# Interface substitutions in a minibinder against a RelE/ParE family toxin

The target was a type II toxin-antitoxin system RelE/ParE family toxin from Alphaproteobacteria.

Target sequence: MSRAVLAPIAERDLLQIVRWIAQDNPAVAMAFRDALNDIATSIGNHPEIGVVKSCLASPSTRFLTIKGFPYVVVYTTDKTPPLIVRVIHGARDFPEVLRDL

Starting binder sequence: SSEKDRFYLEFLAEQARSHAKLYKEAYKNGKATPELREHLREGLKSIMEESPEYIEKVGDEKLKKELKEAIEKAFEVLEKYPANNQ

Modelled complex:
């Protein structure tokens, strides 16, 4: 199994999101964690599954929405296995959030 | 509430165990690069840094022990399995 790996800052994103959702509804937080794990597996098996957005980042950086949640996984295919560099809310200012990648 | 805080401690323990599992699988497949090892170590540090606040809030000695063991075992896995050359 060739699961995509979370970079340290993406790990912090995950912890913050789960903590925030769990304050409202632990079952939904569990569903989020499971959805992210499934996406990490999908990215590992099919690194090309996400969308390239050239105006936001390099061609090796891809974006994949988390079904059922307003969050986007940002990952790079420059690494083997692929590296998830951020997990961010879709309403965030992507240029600002991605500036320091 | 303490039920939601208890859930989060359980989540942290599961996350730590997942890091250990991921590294072991990468090692067995020849894909445990030094970069992967460092990323997982930093993730475990984040889990460890969050734990004391919630351990104090919940006050459950059994869950505290479970979480501490999960974190310690995950660090041990990262230490015991050196990065692959390939």
């Amino acid at each position: 199994m060739s699961r995509a790996v979370l970079a340290p800052i993406a790990e912090r994103d995950l912890l913050q999101i789960v903590r925030w959702i769990a304050q409202d509804n632990p079952a939904v937080a569990m569903a989020f964690r499971d959805a992210l794990n499934d996406i990490a597996t999908s990215i590992g098996n099919h690194p090309e599954i996400g969308v390239v957005k050239s105006c936001l980042a390099s061609p090796s950086t891809r974006f994949l929405t988390i079904k059922g949640f307003p969050y986007v996984v940002v990952y790079t295919t420059d690494k083997t296995p692929p590296l998830i560099v951020r997990v961010i809310h879709g309403a965030r200012d992507f240029p600002e959030v991605l500036r320091d990648l | 509430s303490s039920e939601k805080d208890r859930f989060y401690l359980e989540f942290l323990a599961e996350q730590a165990r997942s890091h250990a599992k991921l590294y072991k699988e990468a090692y067995k497949n020849g894909k445990a690069t030094p970069e992967l090892r460092e990323h997982l170590r930093e993730g475990l540090k984040s889990i460890m840094e969050e734990s004391p606040e919630y351990i104090e809030k919940v006050g459950d000695e059994k869950l505290k022990k479970e979480l501490k063991e999960a974190i310690e075992k995950a660090f041990e896995v990262l230490e015991k399995y050196p990065a692959n050359n390939q």

All structures and binding effects described here were predicted by computation, and none was measured.

## The target-facing side of helix 2

The first mutant, L40A, ranked lower than the starting design, which remained the running best. L40, in binder helix 2, only grazed target V5, yet with alanine there the complex could not be modelled reliably. So slight a contact hardly explained the loss, and the leucine may instead have supported the binder's own fold.

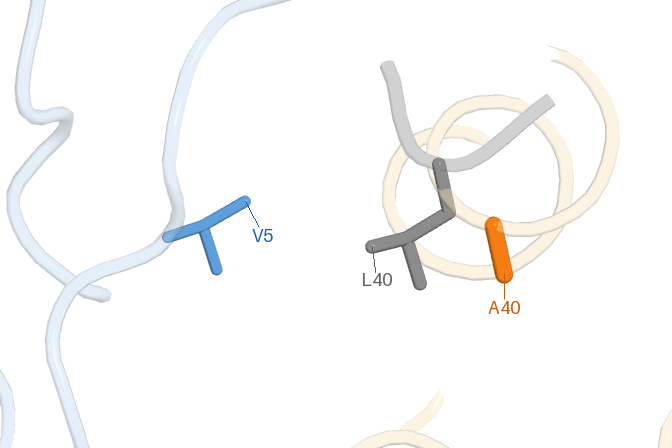
Binder substitution L40A near target V5, with the old side chain in gray, the new one in orange and the target residue in blue. Only one of the repeated predictions is pictured each time, with dashes for its possible hydrogen bonds; the text follows the consensus of the predictions, so the two can differ.

H39Q was predicted to improve binding and became the running best. The helix 2 histidine had rested against target P8 and L83, whereas glutamine kept only the L83 contact. A salt bridge between binder E14 and target R33 also disappeared, so the contacts offered no clear reason for the gain.

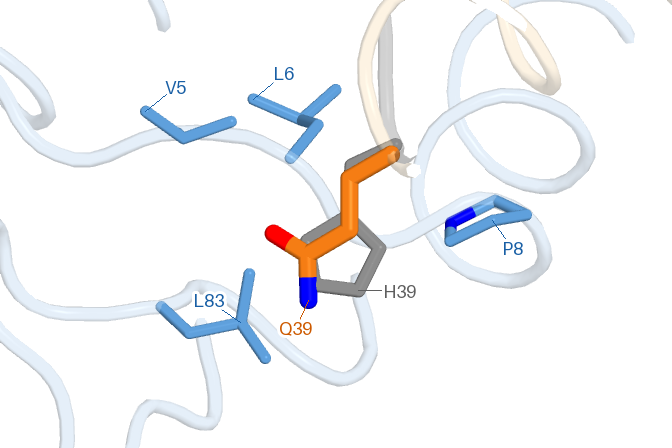
Binder substitution H39Q with target V5, L6, P8 and L83.

With G43S, predicted binding was much weaker, and the glycine was retained. This helix 2 residue lay just within reach of target E11, and the serine mutant had no dependable placement on the target. Glycine, lacking a side chain, may have allowed a close approach that serine disturbed in this particular sequence.

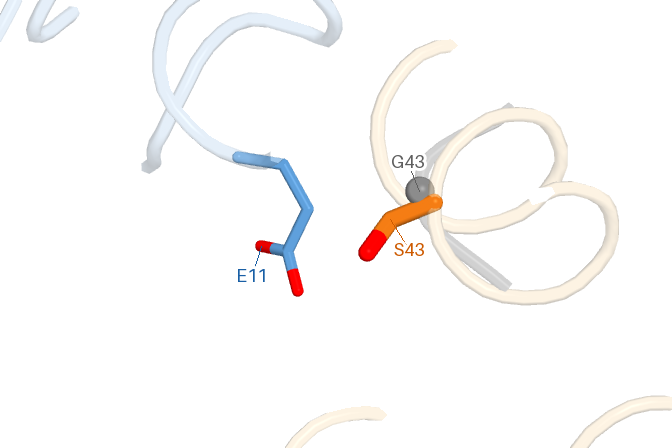
Binder substitution G43S near target E11, with the mutant superimposed on the earlier design's pose.

S46V ranked far higher and was carried forward alongside H39Q. The helix 2 serine had only brushed target R12 and L15. Valine packed against target P8, E11 and R12, and the neighboring binder residue I47 gained contact with target E11. The branched nonpolar side chain probably suited a surface formed by the proline ring and the hydrocarbon portions of the two charged residues.

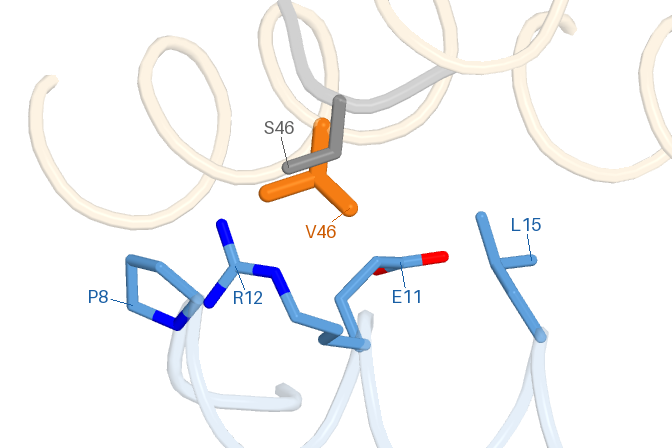
Binder substitution S46V among target P8, E11, R12 and L15.

## Aromatic and charged contacts of helices 1 and 2

Predicted affinity was lower for F7Y/Q39H/E49R, which was set aside. In helix 1, F7 had lain against target A22, P26, A29 and M30, but the more polar tyrosine reached only P26 and M30. In helix 2, the restored histidine touched target L83 as glutamine had, while E49R replaced a salt bridge to target R12 with two positive charges close together. Binder I47 also lost its contact with target E11. Reduced packing, repulsion and the reversal of H39Q were all plausible causes that this mutant could not separate.

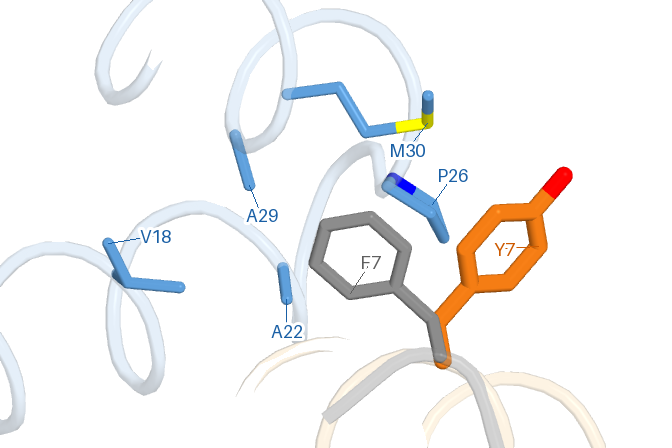
Binder substitution F7Y with target V18, A22, P26, A29 and M30.

Y8F/E42G/G43S ranked about level with the running best and was not adopted. In helix 1, F8 gave up the tyrosine's hydrogen bond to the backbone of target L15 and packed against that residue instead, keeping contact with target V18 and R19. E42G removed most of a contact with target P8. Binder S43 hydrogen-bonded to the backbone of target L6 and leaned on target E11. Serine could therefore be accommodated here, perhaps because V46 was now present or because the accompanying substitutions offset its cost.

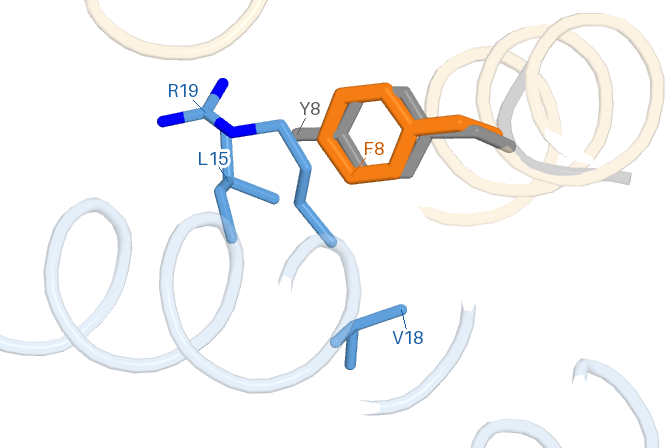
Binder substitution Y8F beside target L15, V18 and R19.

Y8F/Q15R/E35D was predicted to be advantageous, and all three substitutions entered the running best. Binder F8 again traded its backbone hydrogen bond for packing against target L15. Further along helix 1, Q15R turned a hydrogen bond to target E11 into a salt bridge and added contact with target L14. In helix 2, D35 formed a salt bridge with target K79, where glutamate had found no lasting partner. Binder F7 also reached target V18, while binder H19 lost its hydrogen bond to target E11. The new charge pairs were a plausible source of the gain, although none of the substitutions was tested alone.

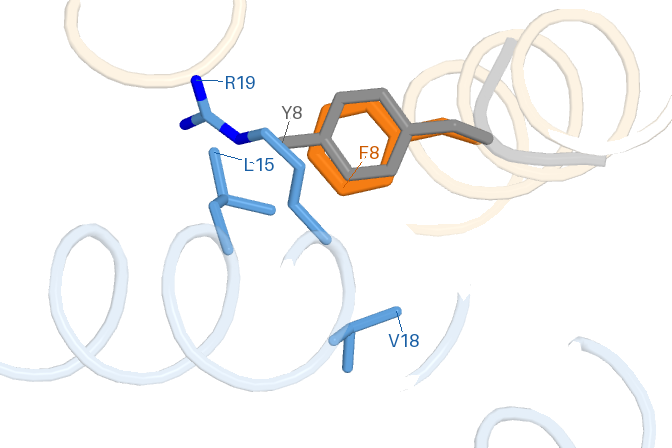
Binder substitution Y8F with target L15, V18 and R19.

L22E/N29E/E50I left predicted binding essentially unchanged and was not kept. In helix 1, residue 22 shifted its contact from target V5 to R3, and residue 29 had no persistent partner before or after. In helix 2, I50 preserved packing against target L15 but could not keep the salt bridge to target R19, which now lay near the like-charged binder K57. The binder also lost contacts from F7, F11 and D35 to target V18, L14 and K79, respectively. New contacts from binder H19 to target E11 and from binder Q39 to target V5 may have compensated.

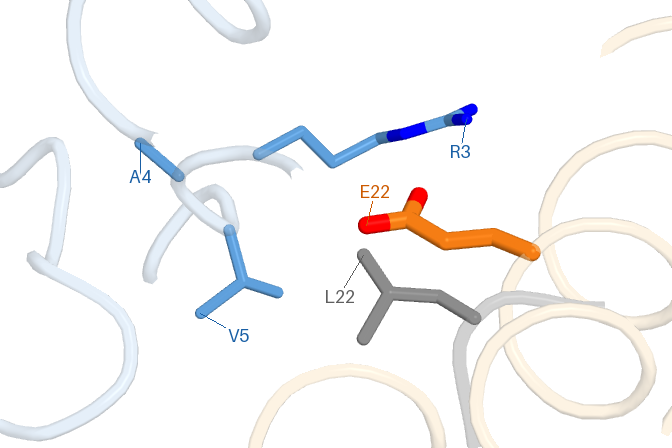
Binder substitution L22E near target R3, A4 and V5.

## The middle of helix 2 and the periphery

G43H/E50N/E69S was predicted to be severely damaging, and the running best stood. Whereas glycine had merely skirted target P8 and E11, histidine pressed against target L6 and E11 and hydrogen-bonded to the L6 backbone. Binder N50 still touched target L15, but made a hydrogen bond to target R19 in place of the salt bridge. Residue 69, in helix 3, made no lasting target contact in either form. Binder D35, Q39 and I47 lost their respective contacts with target K79, L83 and E11. This suggested that the histidine had displaced helix 2, although its effect was not isolated.

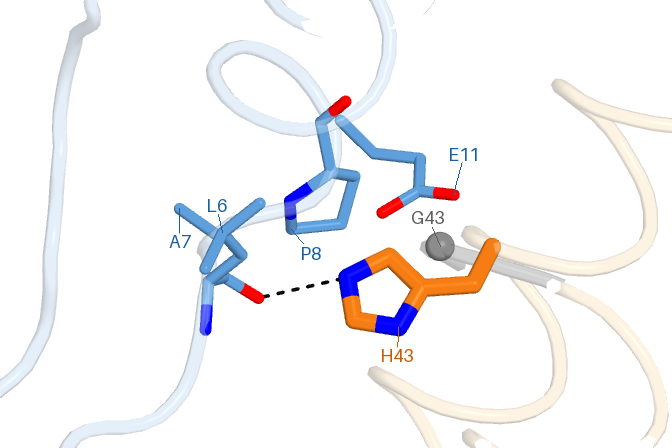
Binder substitution G43H with target L6, A7, P8 and E11.

N29E alone was predicted to be tolerated, with no advantage, and asparagine stayed. The glutamate formed a hydrogen bond to the backbone of target M1, where asparagine had made no stable contact. Chain ends are often mobile, which may explain why this bond added little.

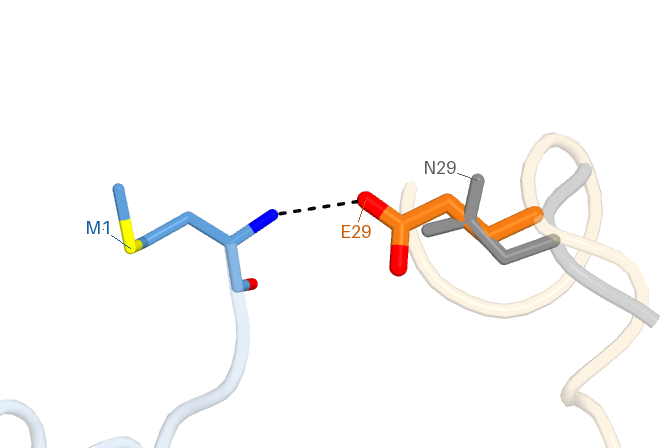
Binder substitution N29E beside target M1.

For G43W, predicted affinity was far lower, so glycine again remained. Tryptophan made much more contact than glycine, lying against target V5, P8 and E11 and hydrogen-bonding to the backbone of target L6. Binder H19 also regained its hydrogen bond to target E11. However, binder L22 and L36 both lost target V5, and binder D35 lost target K79. The large ring probably wedged the surfaces apart, gaining local contacts at the expense of the surrounding fit.

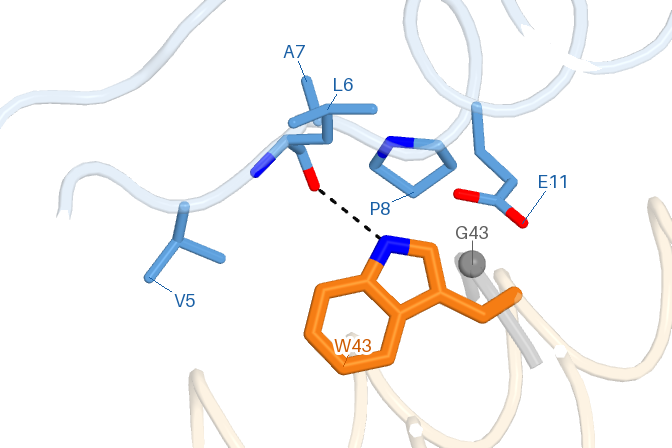
Binder substitution G43W among target V5, L6, A7, P8 and E11.

Y81L made no appreciable difference to the ranking and was not carried forward. Neither tyrosine nor leucine at this binder loop position engaged the target consistently, in keeping with a site outside the interface.

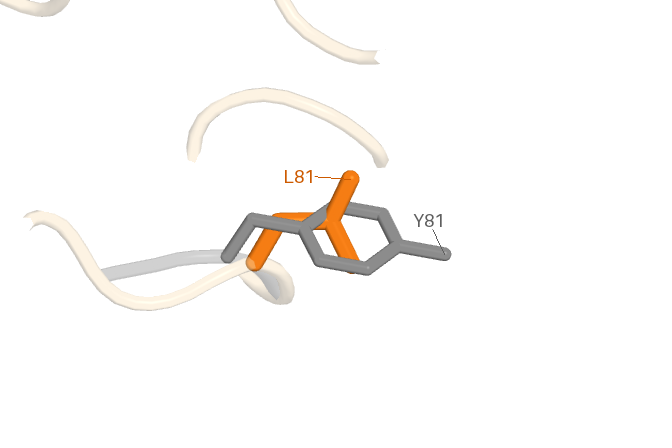
Binder substitution Y81L, with no target residue near enough to be drawn.

## Packing positions along helices 1 and 2

Predicted binding was about the same with F7L, and phenylalanine was retained. Its ring had spanned target V18, A22, P26, A29 and M30, whereas the smaller leucine touched only P26. A hydrogen bond appeared between binder S18 and target R3, but the contacts did not clearly explain why so much packing could be spared.

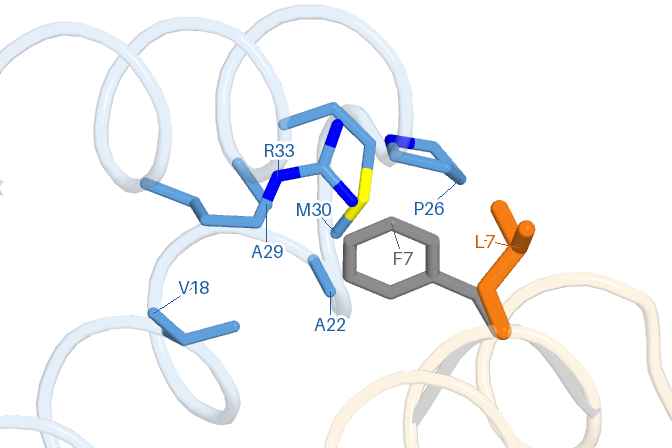
Binder substitution F7L with target V18, A22, P26, A29, M30 and R33.

E42R ranked alongside the running best without replacing it. Glutamate and arginine both rested against target P8. Tolerance of the charge reversal suggested that this contact used the hydrocarbon stem common to both side chains.

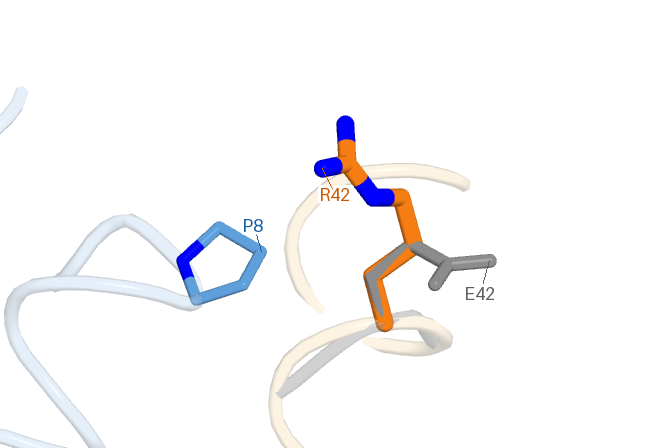
Binder substitution E42R beside target P8.

L22F had little effect on predicted affinity, and leucine stayed. It had contacted target V5 alone, while phenylalanine extended over target R3, A4, V5 and P81. Together with the earlier mutant containing L22E, this pointed to a permissive position where a broader footprint brought no evident benefit.

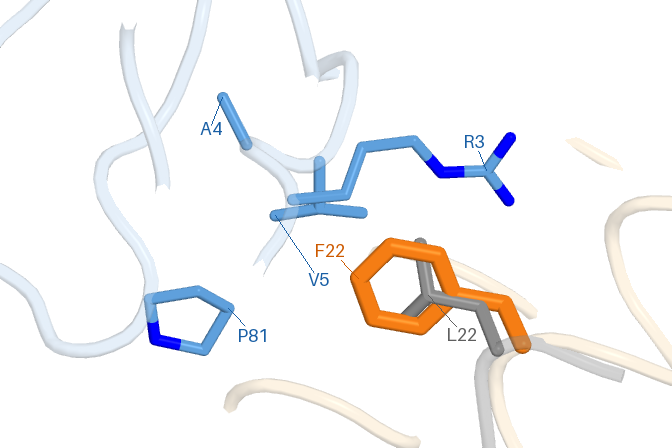
Binder substitution L22F with target R3, A4, V5 and P81.

F8E/H19Y/L36E was predicted to impair binding greatly and was discarded. Binder E8 kept contact with target R19 but lost the nonpolar target residues L15 and V18. Also in helix 1, Y19 packed against and hydrogen-bonded to target E11, which histidine had scarcely reached. In helix 2, residue 36 moved from target V5 to P81, and binder L22 lost V5 as well. Binder K4 and I47 gained contacts with target A22 and L15, respectively. Placing charged groups at two hydrophobic patches probably outweighed these gains, although the share of each substitution was unresolved.

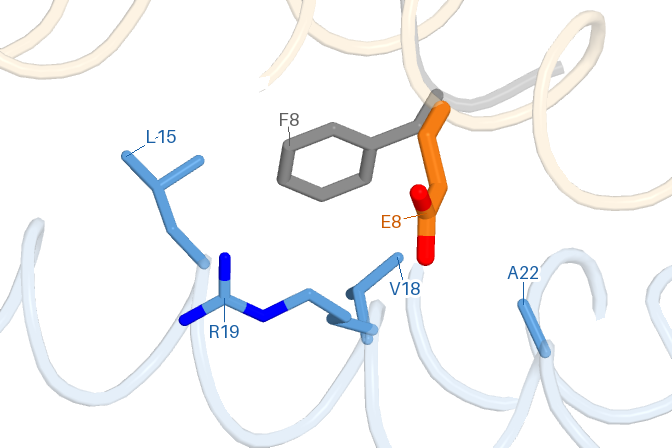
Binder substitution F8E near target L15, V18, R19 and A22.

## The interface as a whole

The best design overall carried Y8F/Q15R/E35D/H39Q/S46V. It ranked far higher than the starting design, and its interface was modelled with confidence.

Final binder sequence: SSEKDRFFLEFLAERARSHAKLYKEAYKNGKATPDLREQLREGLKVIMEESPEYIEKVGDEKLKKELKEAIEKAFEVLEKYPANNQ

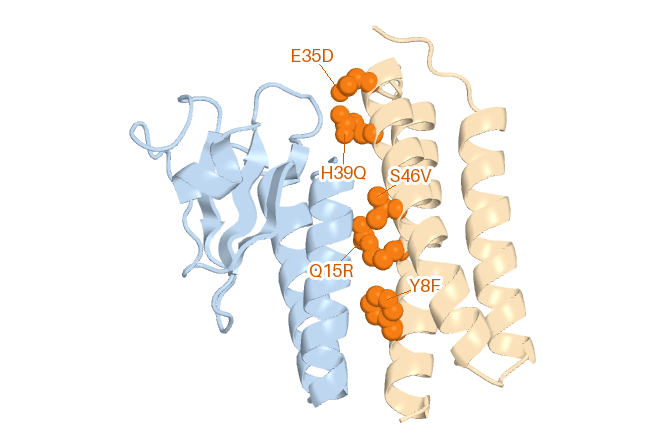
The whole final complex, with the target in pale blue, the binder in pale orange and the side chains that differ from the start as orange spheres.

The predictions favored a hydrophobic face on binder helix 1, where F7, F8, F11 and L12 covered a target surface including L14, L15, V18, A22, P26 and M30. Position 7 also accepted leucine, and position 8 was aromatic in every running best. On helix 2, the clearest single gain came from valine at position 46, against target P8, E11 and R12. Glutamine was preferred to histidine at 39 and leucine to alanine at 40, while binder L36 provided nonpolar cover for target V5.

Complementary charges surrounded this packing in the favored model: binder E14, R15, D35, E49 and E50 paired with target R33, E11, K79, R12 and R19, respectively, although no pair was tested in isolation. Binder positions 22, 29, 42 and 81 tolerated the alternatives tried.

Position 43 was best left as glycine, since serine was tolerated in only one context and both mutants with a ring there ranked far lower. The predictions also disfavored combinations that put glutamate at positions 8 and 36, or a positive charge at 49 beside target R12. Added contacts alone did not ensure stronger predicted binding, particularly when they came at the cost of the existing fit.